Shaping an antibody against a pentatricopeptide repeat protein

The target, a pentatricopeptide repeat-containing protein from flowering plants: MPSADHYGIMVYLLGRAGRLDKAHGLIKSMPMRPNVGVWGALLLTCQLHSNVELGEIAAQHCIEMEPDSSGYCSLLANIYASAERWDDAKRLRKMMEETKLTKTPGCSWMEST

The starting antibody Fv, heavy and light chains: VH: EVQLVESGGGLIQPGGSLRLSCAASGLTLSGYLMSWVRQAPGKGLEWVSVIYIIGKTDYADSVKGRFTISRDNSKNTLYLQMNSLRAEDTAVYYCARLDDSDISWGQGTLVTVSS VL: DIQMTQSPSSLSASVGDRVTITCQASQDISDVLNWYQQKPGKAPKLLIYDASSLETGVPSRFSGSGSGTDFTFTISSLQPEDIATYYCQQLLDVPWTFGQGTRLEIK

Predicted starting complex, target first:
Amino acid sequence: MPSADHYGIMVYLLGRAGRLDKAHGLIKSMPMRPNVGVWGALLLTCQLHSNVELGEIAAQHCIEMEPDSSGYCSLLANIYASAERWDDAKRLRKMMEETKLTKTPGCSWMEST
Amino acid sequence: EVQLVESGGGLIQPGGSLRLSCAASGLTLSGYLMSWVRQAPGKGLEWVSVIYIIGKTDYADSVKGRFTISRDNSKNTLYLQMNSLRAEDTAVYYCARLDDSDISWGQGTLVTVSS
Amino acid sequence: DIQMTQSPSSLSASVGDRVTITCQASQDISDVLNWYQQKPGKAPKLLIYDASSLETGVPSRFSGSGSGTDFTFTISSLQPEDIATYYCQQLLDVPWTFGQGTRLEIK
Repeated sequence: MPSADHYGIMVYLLGRAGRLDKAHGLIKSMPMRPNVGVWGALLLTCQLHSNVELGEIAAQHCIEMEPDSSGYCSLLANIYASAERWDDAKRLRKMMEETKLTKTPGCSWMEST
Repeated sequence: EVQLVESGGGLIQPGGSLRLSCAASGLTLSGYLMSWVRQAPGKGLEWVSVIYIIGKTDYADSVKGRFTISRDNSKNTLYLQMNSLRAEDTAVYYCARLDDSDISWGQGTLVTVSS
Repeated sequence: DIQMTQSPSSLSASVGDRVTITCQASQDISDVLNWYQQKPGKAPKLLIYDASSLETGVPSRFSGSGSGTDFTFTISSLQPEDIATYYCQQLLDVPWTFGQGTRLEIK
């Protein structure tokens, strides 16, 4: 019985072999919800092959699952850079800084209207 | 016409070195995985090496440390540097371009390692 | 490493026969398996990719099936031009190993 971790290994192997669309299809066919490791495997192999489109998809899932982790945004920025998408990399880094600034500690949240 | 053409094969003594080339015409090598596969006379196919798009490489254990795969995108050419050659390296060497599920093969070049 | 065991090593059949060749992988490779035809003195020719998908320009008498560890290659009606050696190859994990080959002859 394959676990989510087994699917993560298969996604990584497919992605490393340059079969990124097939790896994405495997994730979508999983009988259980993919964990962050599965999407992280796709993201990592998108960097190996400079695949921006699938890298964006994988990174979005990883960030939604672990929003306090900065590693996934860094990987996506590296993908943009490898594809010479410098404006996209800069925009992503700006968005990361603004996300940190919107978290307000203390007894309540503060918002501008 | 789309072609991969290997060259650089020949007769070499054990311990010698040889560099194979794979030149492409009608297609590009940049942006694709490239691989070497060999076949000893009368024997089956054996995977040798791959170079990934970003330049990372992998090798079969039988050639690791002796063979180096590389490419020069400006010349549209793949290379296999073979050092410390052994009799068991005698084979026809094919280059291959991997485009997702599609594979294009060259015609092969013969390397013979014999004293 | 993933070992590929191909059966039989050689096969003799008549024109019009159904021919079946099998490959077994030592571990789950999903459907990431190719079948090749190689005629003497020539480079291998891709016939089937991803276990069952027919390459463009390949006659429909060739087919493949399987997933996981057990794979089958079939020629539905053998033709004289099908004399060749056939190989499977897994492309899931390096080293991308081949089966040992099946030499096909016409009776």

The site is mostly helical. The target presents a hydrophobic patch of Met10, Leu13, Leu14 and Ala17, the basic residues Arg16, Arg19 and Lys22, and a second patch at Leu48 and His49. Light Leu92 and Trp96 cover the first patch, while heavy Leu33, Tyr52, Ile53, Ile54 and Lys56 cover the second. Heavy Asp100 and light Asp31, Asp50 and Asp93 pair with the basic residues.

All structures and binding changes here are computed, not measured. Numbering is sequential along each chain. Each variant is built on and compared with the template, the best design so far.

1. What follows from heavy L33F + Y52L with light S30Y + D31N? Result: Predicted affinity is far lower, and no reliable pose emerges. In the template, heavy Leu33 and Tyr52 pack on target His49, light Ser30 grazes Met10, and light Asp31 pairs with Lys22. Asparagine gives up that charge, but the reshaped packing could matter as much.

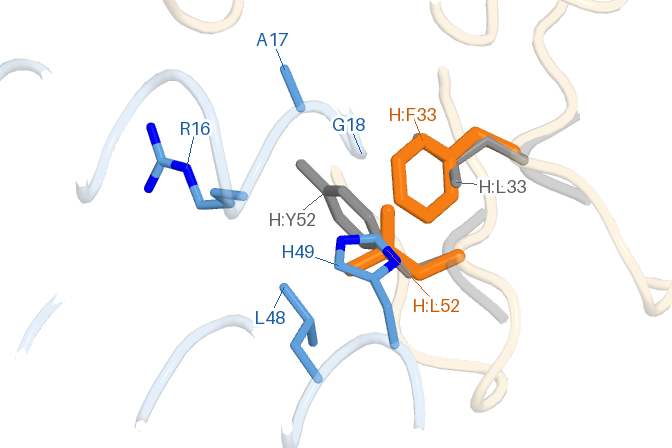
Heavy L33F + Y52L overlaid on the template pose near target Leu48 and His49, with old side chains gray, new ones orange and target residues blue. In every panel, a dashed line is a polar contact in that particular model; the text follows the consensus of the predictions, so the two can differ.

2. How does heavy S101T with light V32S + D50S + L92E fare? Result: It comes out far behind in the prediction, without a dependable pose. Light Asp50 bridges target Arg19 and Lys22, which serine cannot do, and glutamate brings charge where light Leu92 meets a hydrophobic patch. Either seems costlier than changing the marginal contacts of heavy Ser101 and light Val32.

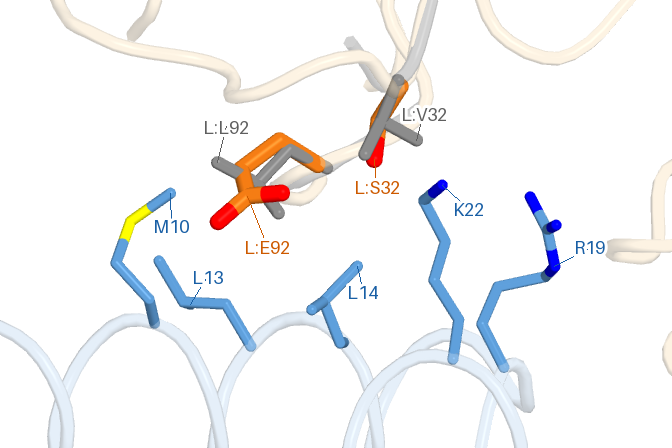
Light L92E + V32S overlaid on the template pose near target Leu13, Leu14 and Arg19.

3. What about light S30A + V32Y + L92A + D93E? Result: Predicted affinity drops sharply, and the placement is uncertain. Alanine probably cannot cover target Met10, Leu13 and Leu14 as Leu92 does. Tyrosine also adds bulk near Arg19, and glutamate lengthens the acid facing Arg16, so no single cause stands out.

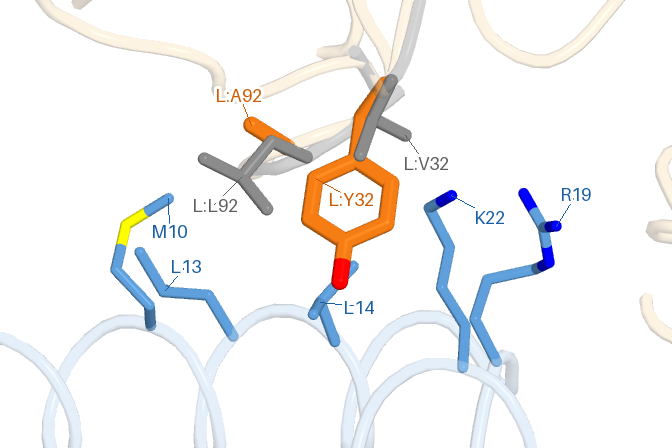
Light V32Y + L92A overlaid on the template pose near target Leu14, Arg19 and Lys22.

4. Where does heavy K56F with light L92T land? Result: Far behind in the prediction, with no trustworthy pose. Heavy Lys56 lies against target Leu48, where a rigid ring may fit differently. Threonine is shorter and more polar than light Leu92, plausibly a poor match for the hydrophobic patch.

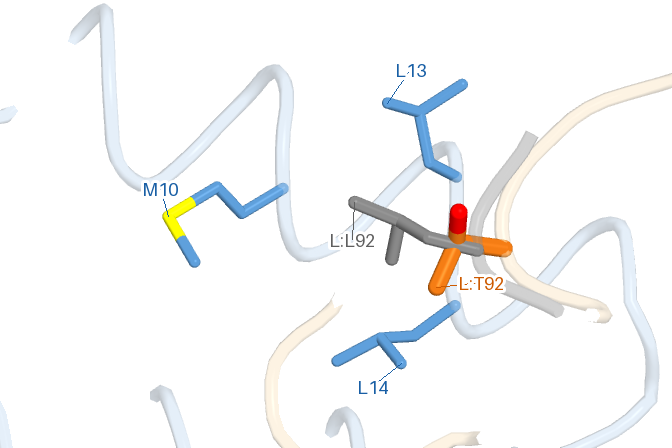
Light L92T beside target Met10, Leu13 and Leu14.

5. What happens with heavy S101F and light L92F? Result: Predicted affinity is much lower, and the model settles on no pose. Phenylalanine keeps light 92 hydrophobic, so shape may be the issue. Alternatively, the other ring may crowd target Arg19, which heavy Ser101 only brushes.

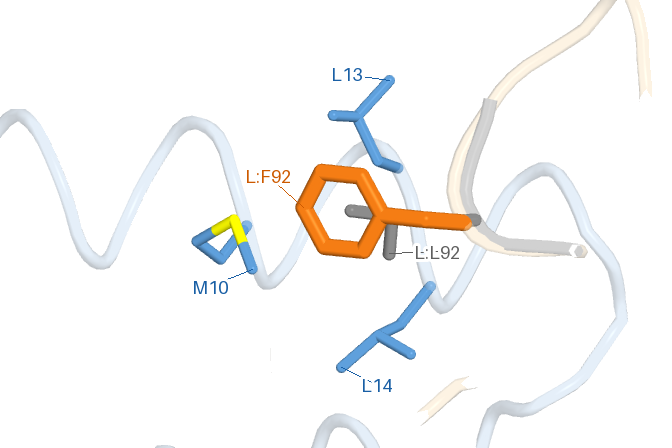
Light L92F overlaid on the template pose near target Met10, Leu13 and Leu14.

6. And heavy D100L + D102K with light D31S + L92F? Result: This variant falls far behind in the prediction and cannot be placed reliably. It removes the acids paired with target Arg19 and Lys22. Heavy Asp102 has no steady contact, but lysine there may further erode attraction to this basic surface. L92F remains another suspect.

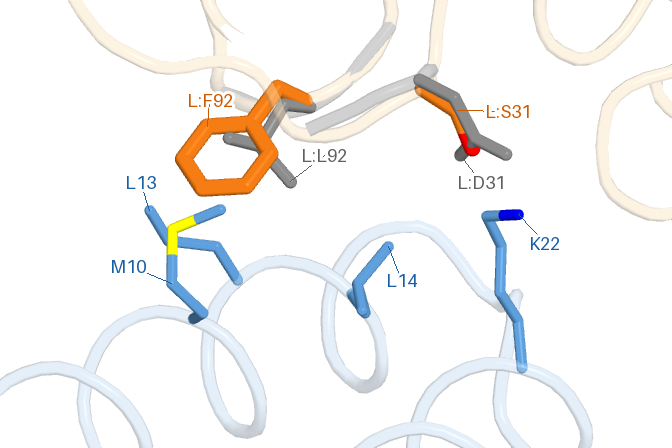
Light L92F + D31S overlaid on the template pose near target Leu13, Leu14 and Lys22.

7. What does heavy D100T + S101G do? Result: Predicted affinity is far lower, with the pose unresolved. Threonine cannot replace Asp100's salt bridge to target Arg19, and glycine may loosen the loop that presents it.

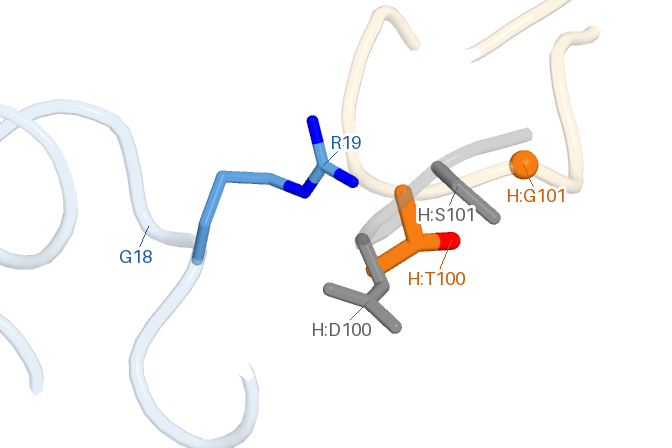
Heavy D100T + S101G beside target Gly18 and Arg19.

8. How does heavy I54V with light S30L compare? Result: Predicted affinity is higher, and this becomes the template. Heavy Val54 keeps the contact with target Leu48. Where serine grazed Met10, light Leu30 packs on Met10 and Leu14; light Asp28 also reaches Met10, while light Leu92 leaves it. Added hydrophobic cover is a plausible explanation, though neither mutation is tested alone.

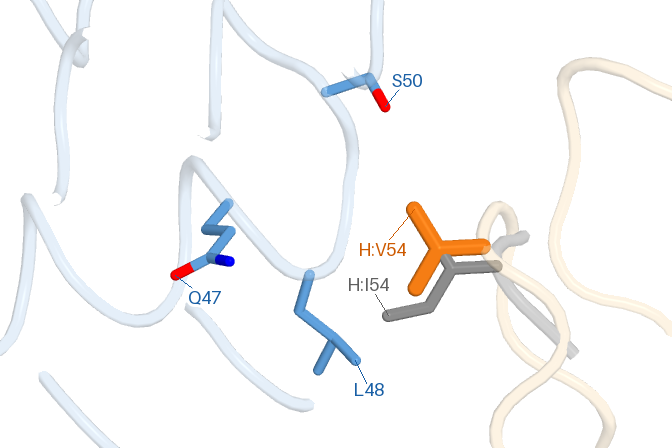
Heavy I54V beside target Gln47, Leu48 and Ser50.

9. What comes of light D31Y + D50E? Result: The prediction puts it far behind and offers no firm pose. Both aspartates pair with target Lys22, and Asp50 also with Arg19. Tyrosine removes a charge, while glutamate keeps one but may hold it at an unsuitable distance.

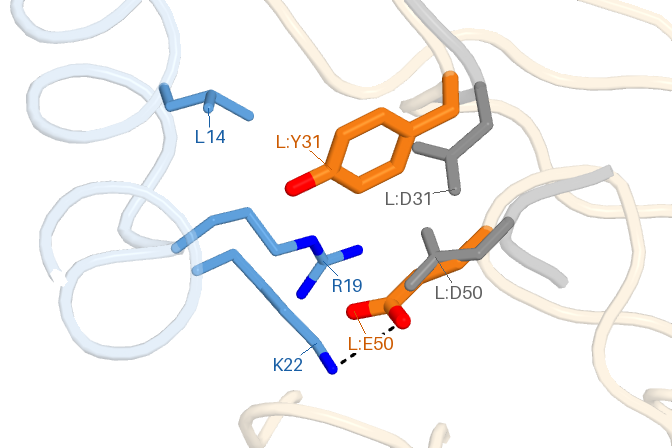
Light D50E + D31Y beside target Leu14, Arg19 and Lys22.

10. What is the effect of heavy Y52T + D100E? Result: Predicted affinity is lower. Thr52 touches target His49 but gives up tyrosine's packing on Arg16 and Leu48. Glu100 keeps the Arg19 salt bridge and hydrogen-bonds to the backbone of Leu20 and Asp21, yet approaches Asp21's negative charge. Lost packing or repulsion may outweigh the new bonds.

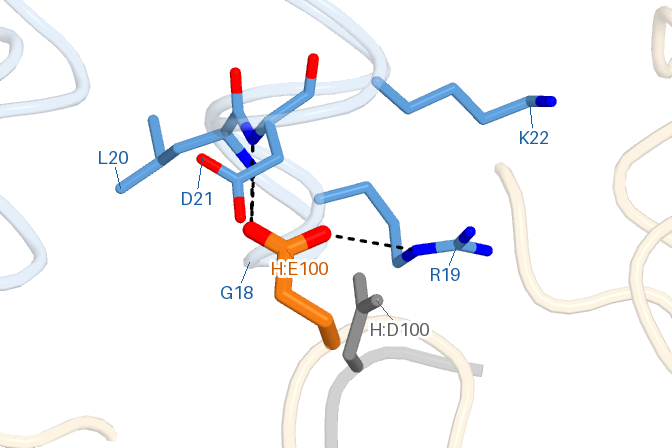
Heavy D100E beside target Arg19, Leu20 and Asp21.

11. What about heavy V54I with light V32K? Result: Predicted affinity falls steeply, and no credible pose remains. Heavy Ile54 already packs on target Leu48 in the starting design, so suspicion rests more on light Lys32. It puts positive charge where valine sits near Leu14 and the basic Arg19 and Lys22.

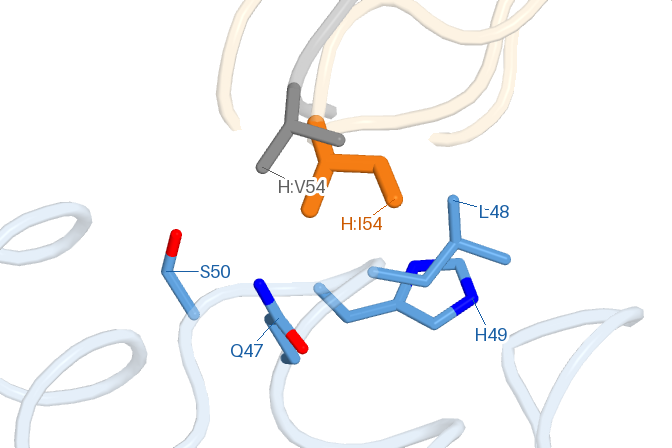
Heavy V54I overlaid on the template pose near target Leu48 and His49.

12. How does heavy Y52D + D100R fare? Result: It comes out far behind in the prediction, and the pose shifts. Asp52 forms a salt bridge with target Arg16 but leaves Leu48. Arg100 loses the Arg19 bridge, contacting Gly18 and the Ala17 backbone instead. Heavy Leu33 and Ile53 come off His49, and heavy Lys56 off Leu48. The new contacts apparently cannot replace these anchors.

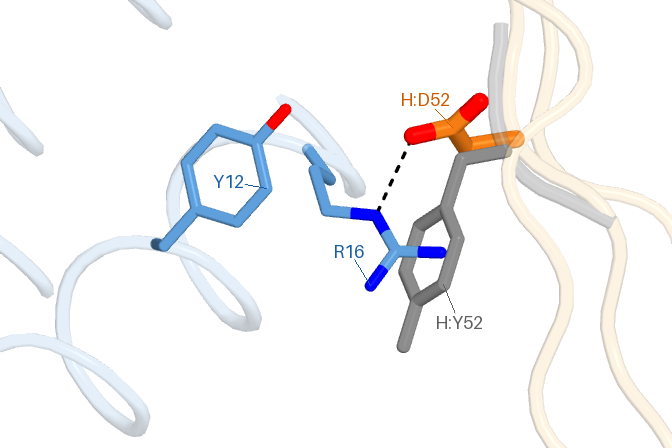
Heavy Y52D near target Tyr12 and Arg16, with the old binder overlaid on the new pose.

13. What follows from heavy V54W + D100W + S101D with light D31Q? Result: Predicted affinity is much lower, with no convincing placement. The acids paired with target Arg19 and Lys22 are gone, and an aspartate at heavy 101 does not rescue the variant. Tryptophan may also be too bulky for valine's place against Leu48.

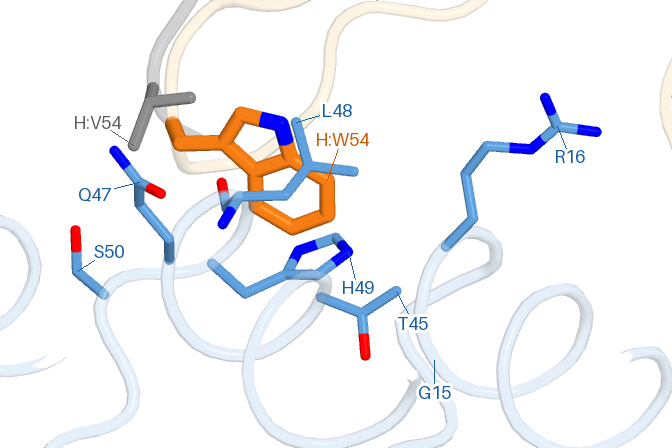
Heavy V54W overlaid on the template pose near target Gln47, Leu48 and His49.

14. Where does heavy Y52F + I53L land? Result: Behind the template in the prediction. Phe52 still packs on target Arg16 and Leu48, and both new residues touch His49. Arg16 switches its salt bridge from light Asp93 to heavy Asp58. The missing tyrosine hydroxyl may matter, but the contacts give no clear explanation.

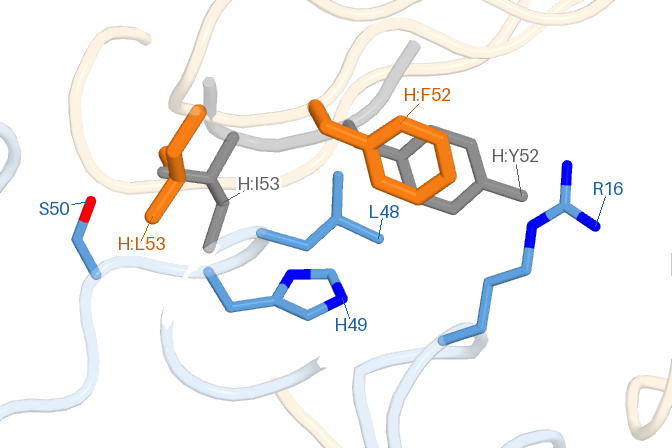
Heavy Y52F + I53L beside target Arg16, Leu48 and His49.

15. What happens with heavy V54I and light L30N? Result: Predicted affinity is far lower. Heavy Ile54 retains target Leu48. Light Asn30 keeps Met10 but loses Leu14, while light Leu92 regains Met10. A polar amide probably suits this patch less well than leucine, though the return to isoleucine could contribute.

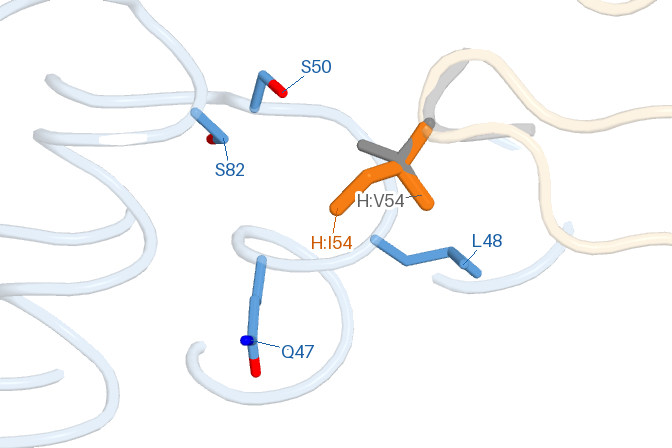
Heavy V54I beside target Gln47, Leu48 and Ser50.

16. What does heavy I53T + S101H do? Result: It comes out ahead in the prediction and becomes the template. Thr53 packs on target His49 as isoleucine did, and His101, like serine, only skims Arg19. These essentially unchanged contacts do not explain the gain.

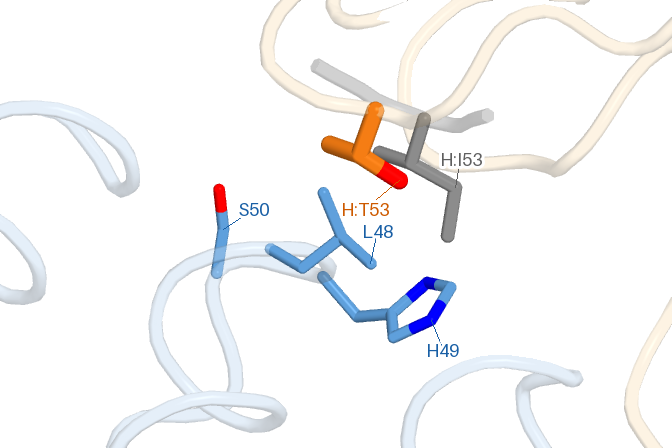
Heavy I53T beside target Leu48, His49 and Ser50.

17. How does heavy Y52Q with light L92M compare? Result: Predicted affinity is far lower. Heavy Gln52 hydrogen-bonds to target His49 and the Arg16 backbone, but loses the ring's packing on both and on Leu48. Light Met92 adds Met10 to its contacts and light Val32 gains Leu14, while light Asp28 and Leu30 lose Met10 and Leu14, respectively. Hydrogen bonds seem a poor substitute for the ring, although methionine may share the cost.

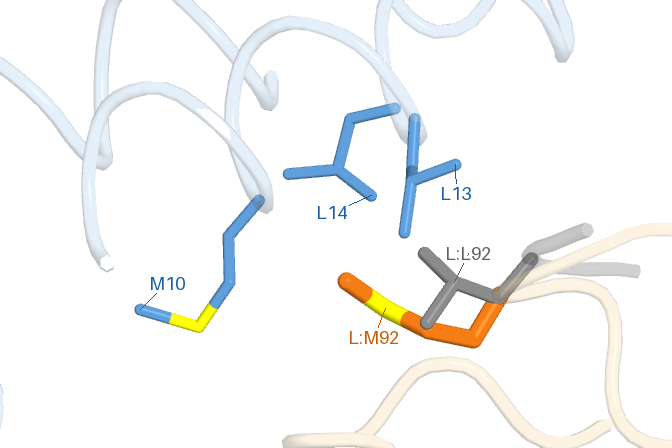
Light L92M beside target Met10, Leu13 and Leu14.

18. What comes of heavy T53V + K56Q + L98N with light L91F? Result: Predicted affinity is higher, making this the template. Heavy Val53 and Gln56 keep target His49 and Leu48, and heavy Asn98 makes no steady contact. Light Phe91 packs on Ala17, which leucine hardly reached, and may supply the gain, though it is not isolated. The gain comes despite heavy Asp100 nearing Asp21, light Asp28 leaving Met10 and light Leu30 leaving Leu14.

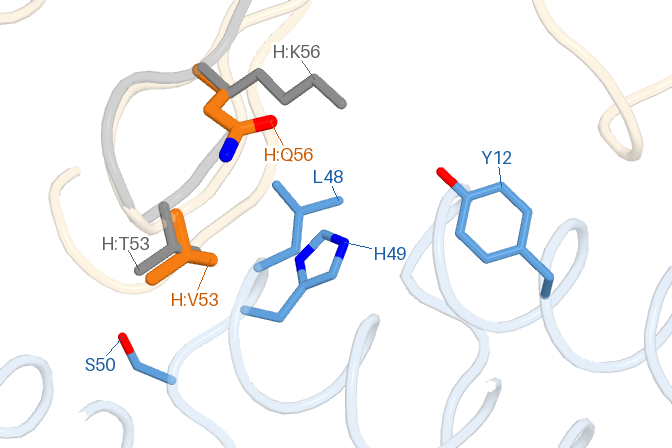
Heavy T53V + K56Q beside target Leu48, His49 and Ser50.

The best design carries heavy I53V + I54V + K56Q + L98N + S101H and light S30L + L91F. It is far ahead of the start in the prediction, with a confidently modelled interface.

Its sequence: VH: EVQLVESGGGLIQPGGSLRLSCAASGLTLSGYLMSWVRQAPGKGLEWVSVIYVVGQTDYADSVKGRFTISRDNSKNTLYLQMNSLRAEDTAVYYCARNDDHDISWGQGTLVTVSS VL: DIQMTQSPSSLSASVGDRVTITCQASQDILDVLNWYQQKPGKAPKLLIYDASSLETGVPSRFSGSGSGTDFTFTISSLQPEDIATYYCQQFLDVPWTFGQGTRLEIK

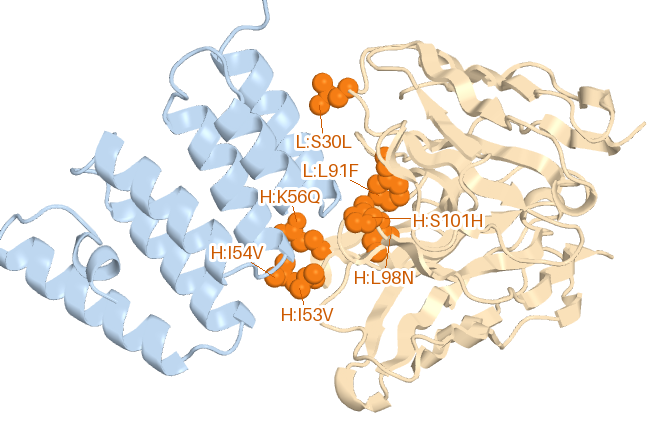
The final complex, with the target pale blue, the binder pale orange and side chains that differ from the start as orange spheres.

What does this target want? Because mutations come in groups, the preferences are inferences. The predictions favor aspartates at heavy 100 and light 31 and 50, facing target Arg19 and Lys22, with heavy Asp58 meeting Arg16 in the final model. They favor hydrophobic cover from light Leu30, Val32 and Leu92 over Met10, Leu13 and Leu14, and from light Phe91 and Trp96 over Ala17. At Leu48 and His49, they favor heavy Tyr52, whose hydroxyl can also bond to Arg16, supported by heavy Leu33 and compact, branched side chains at heavy 53 and 54.

The predictions argue against removing or lengthening the aspartates facing Arg19 and Lys22, placing positive charge near those residues, and replacing heavy Tyr52 or light Leu92, even conservatively.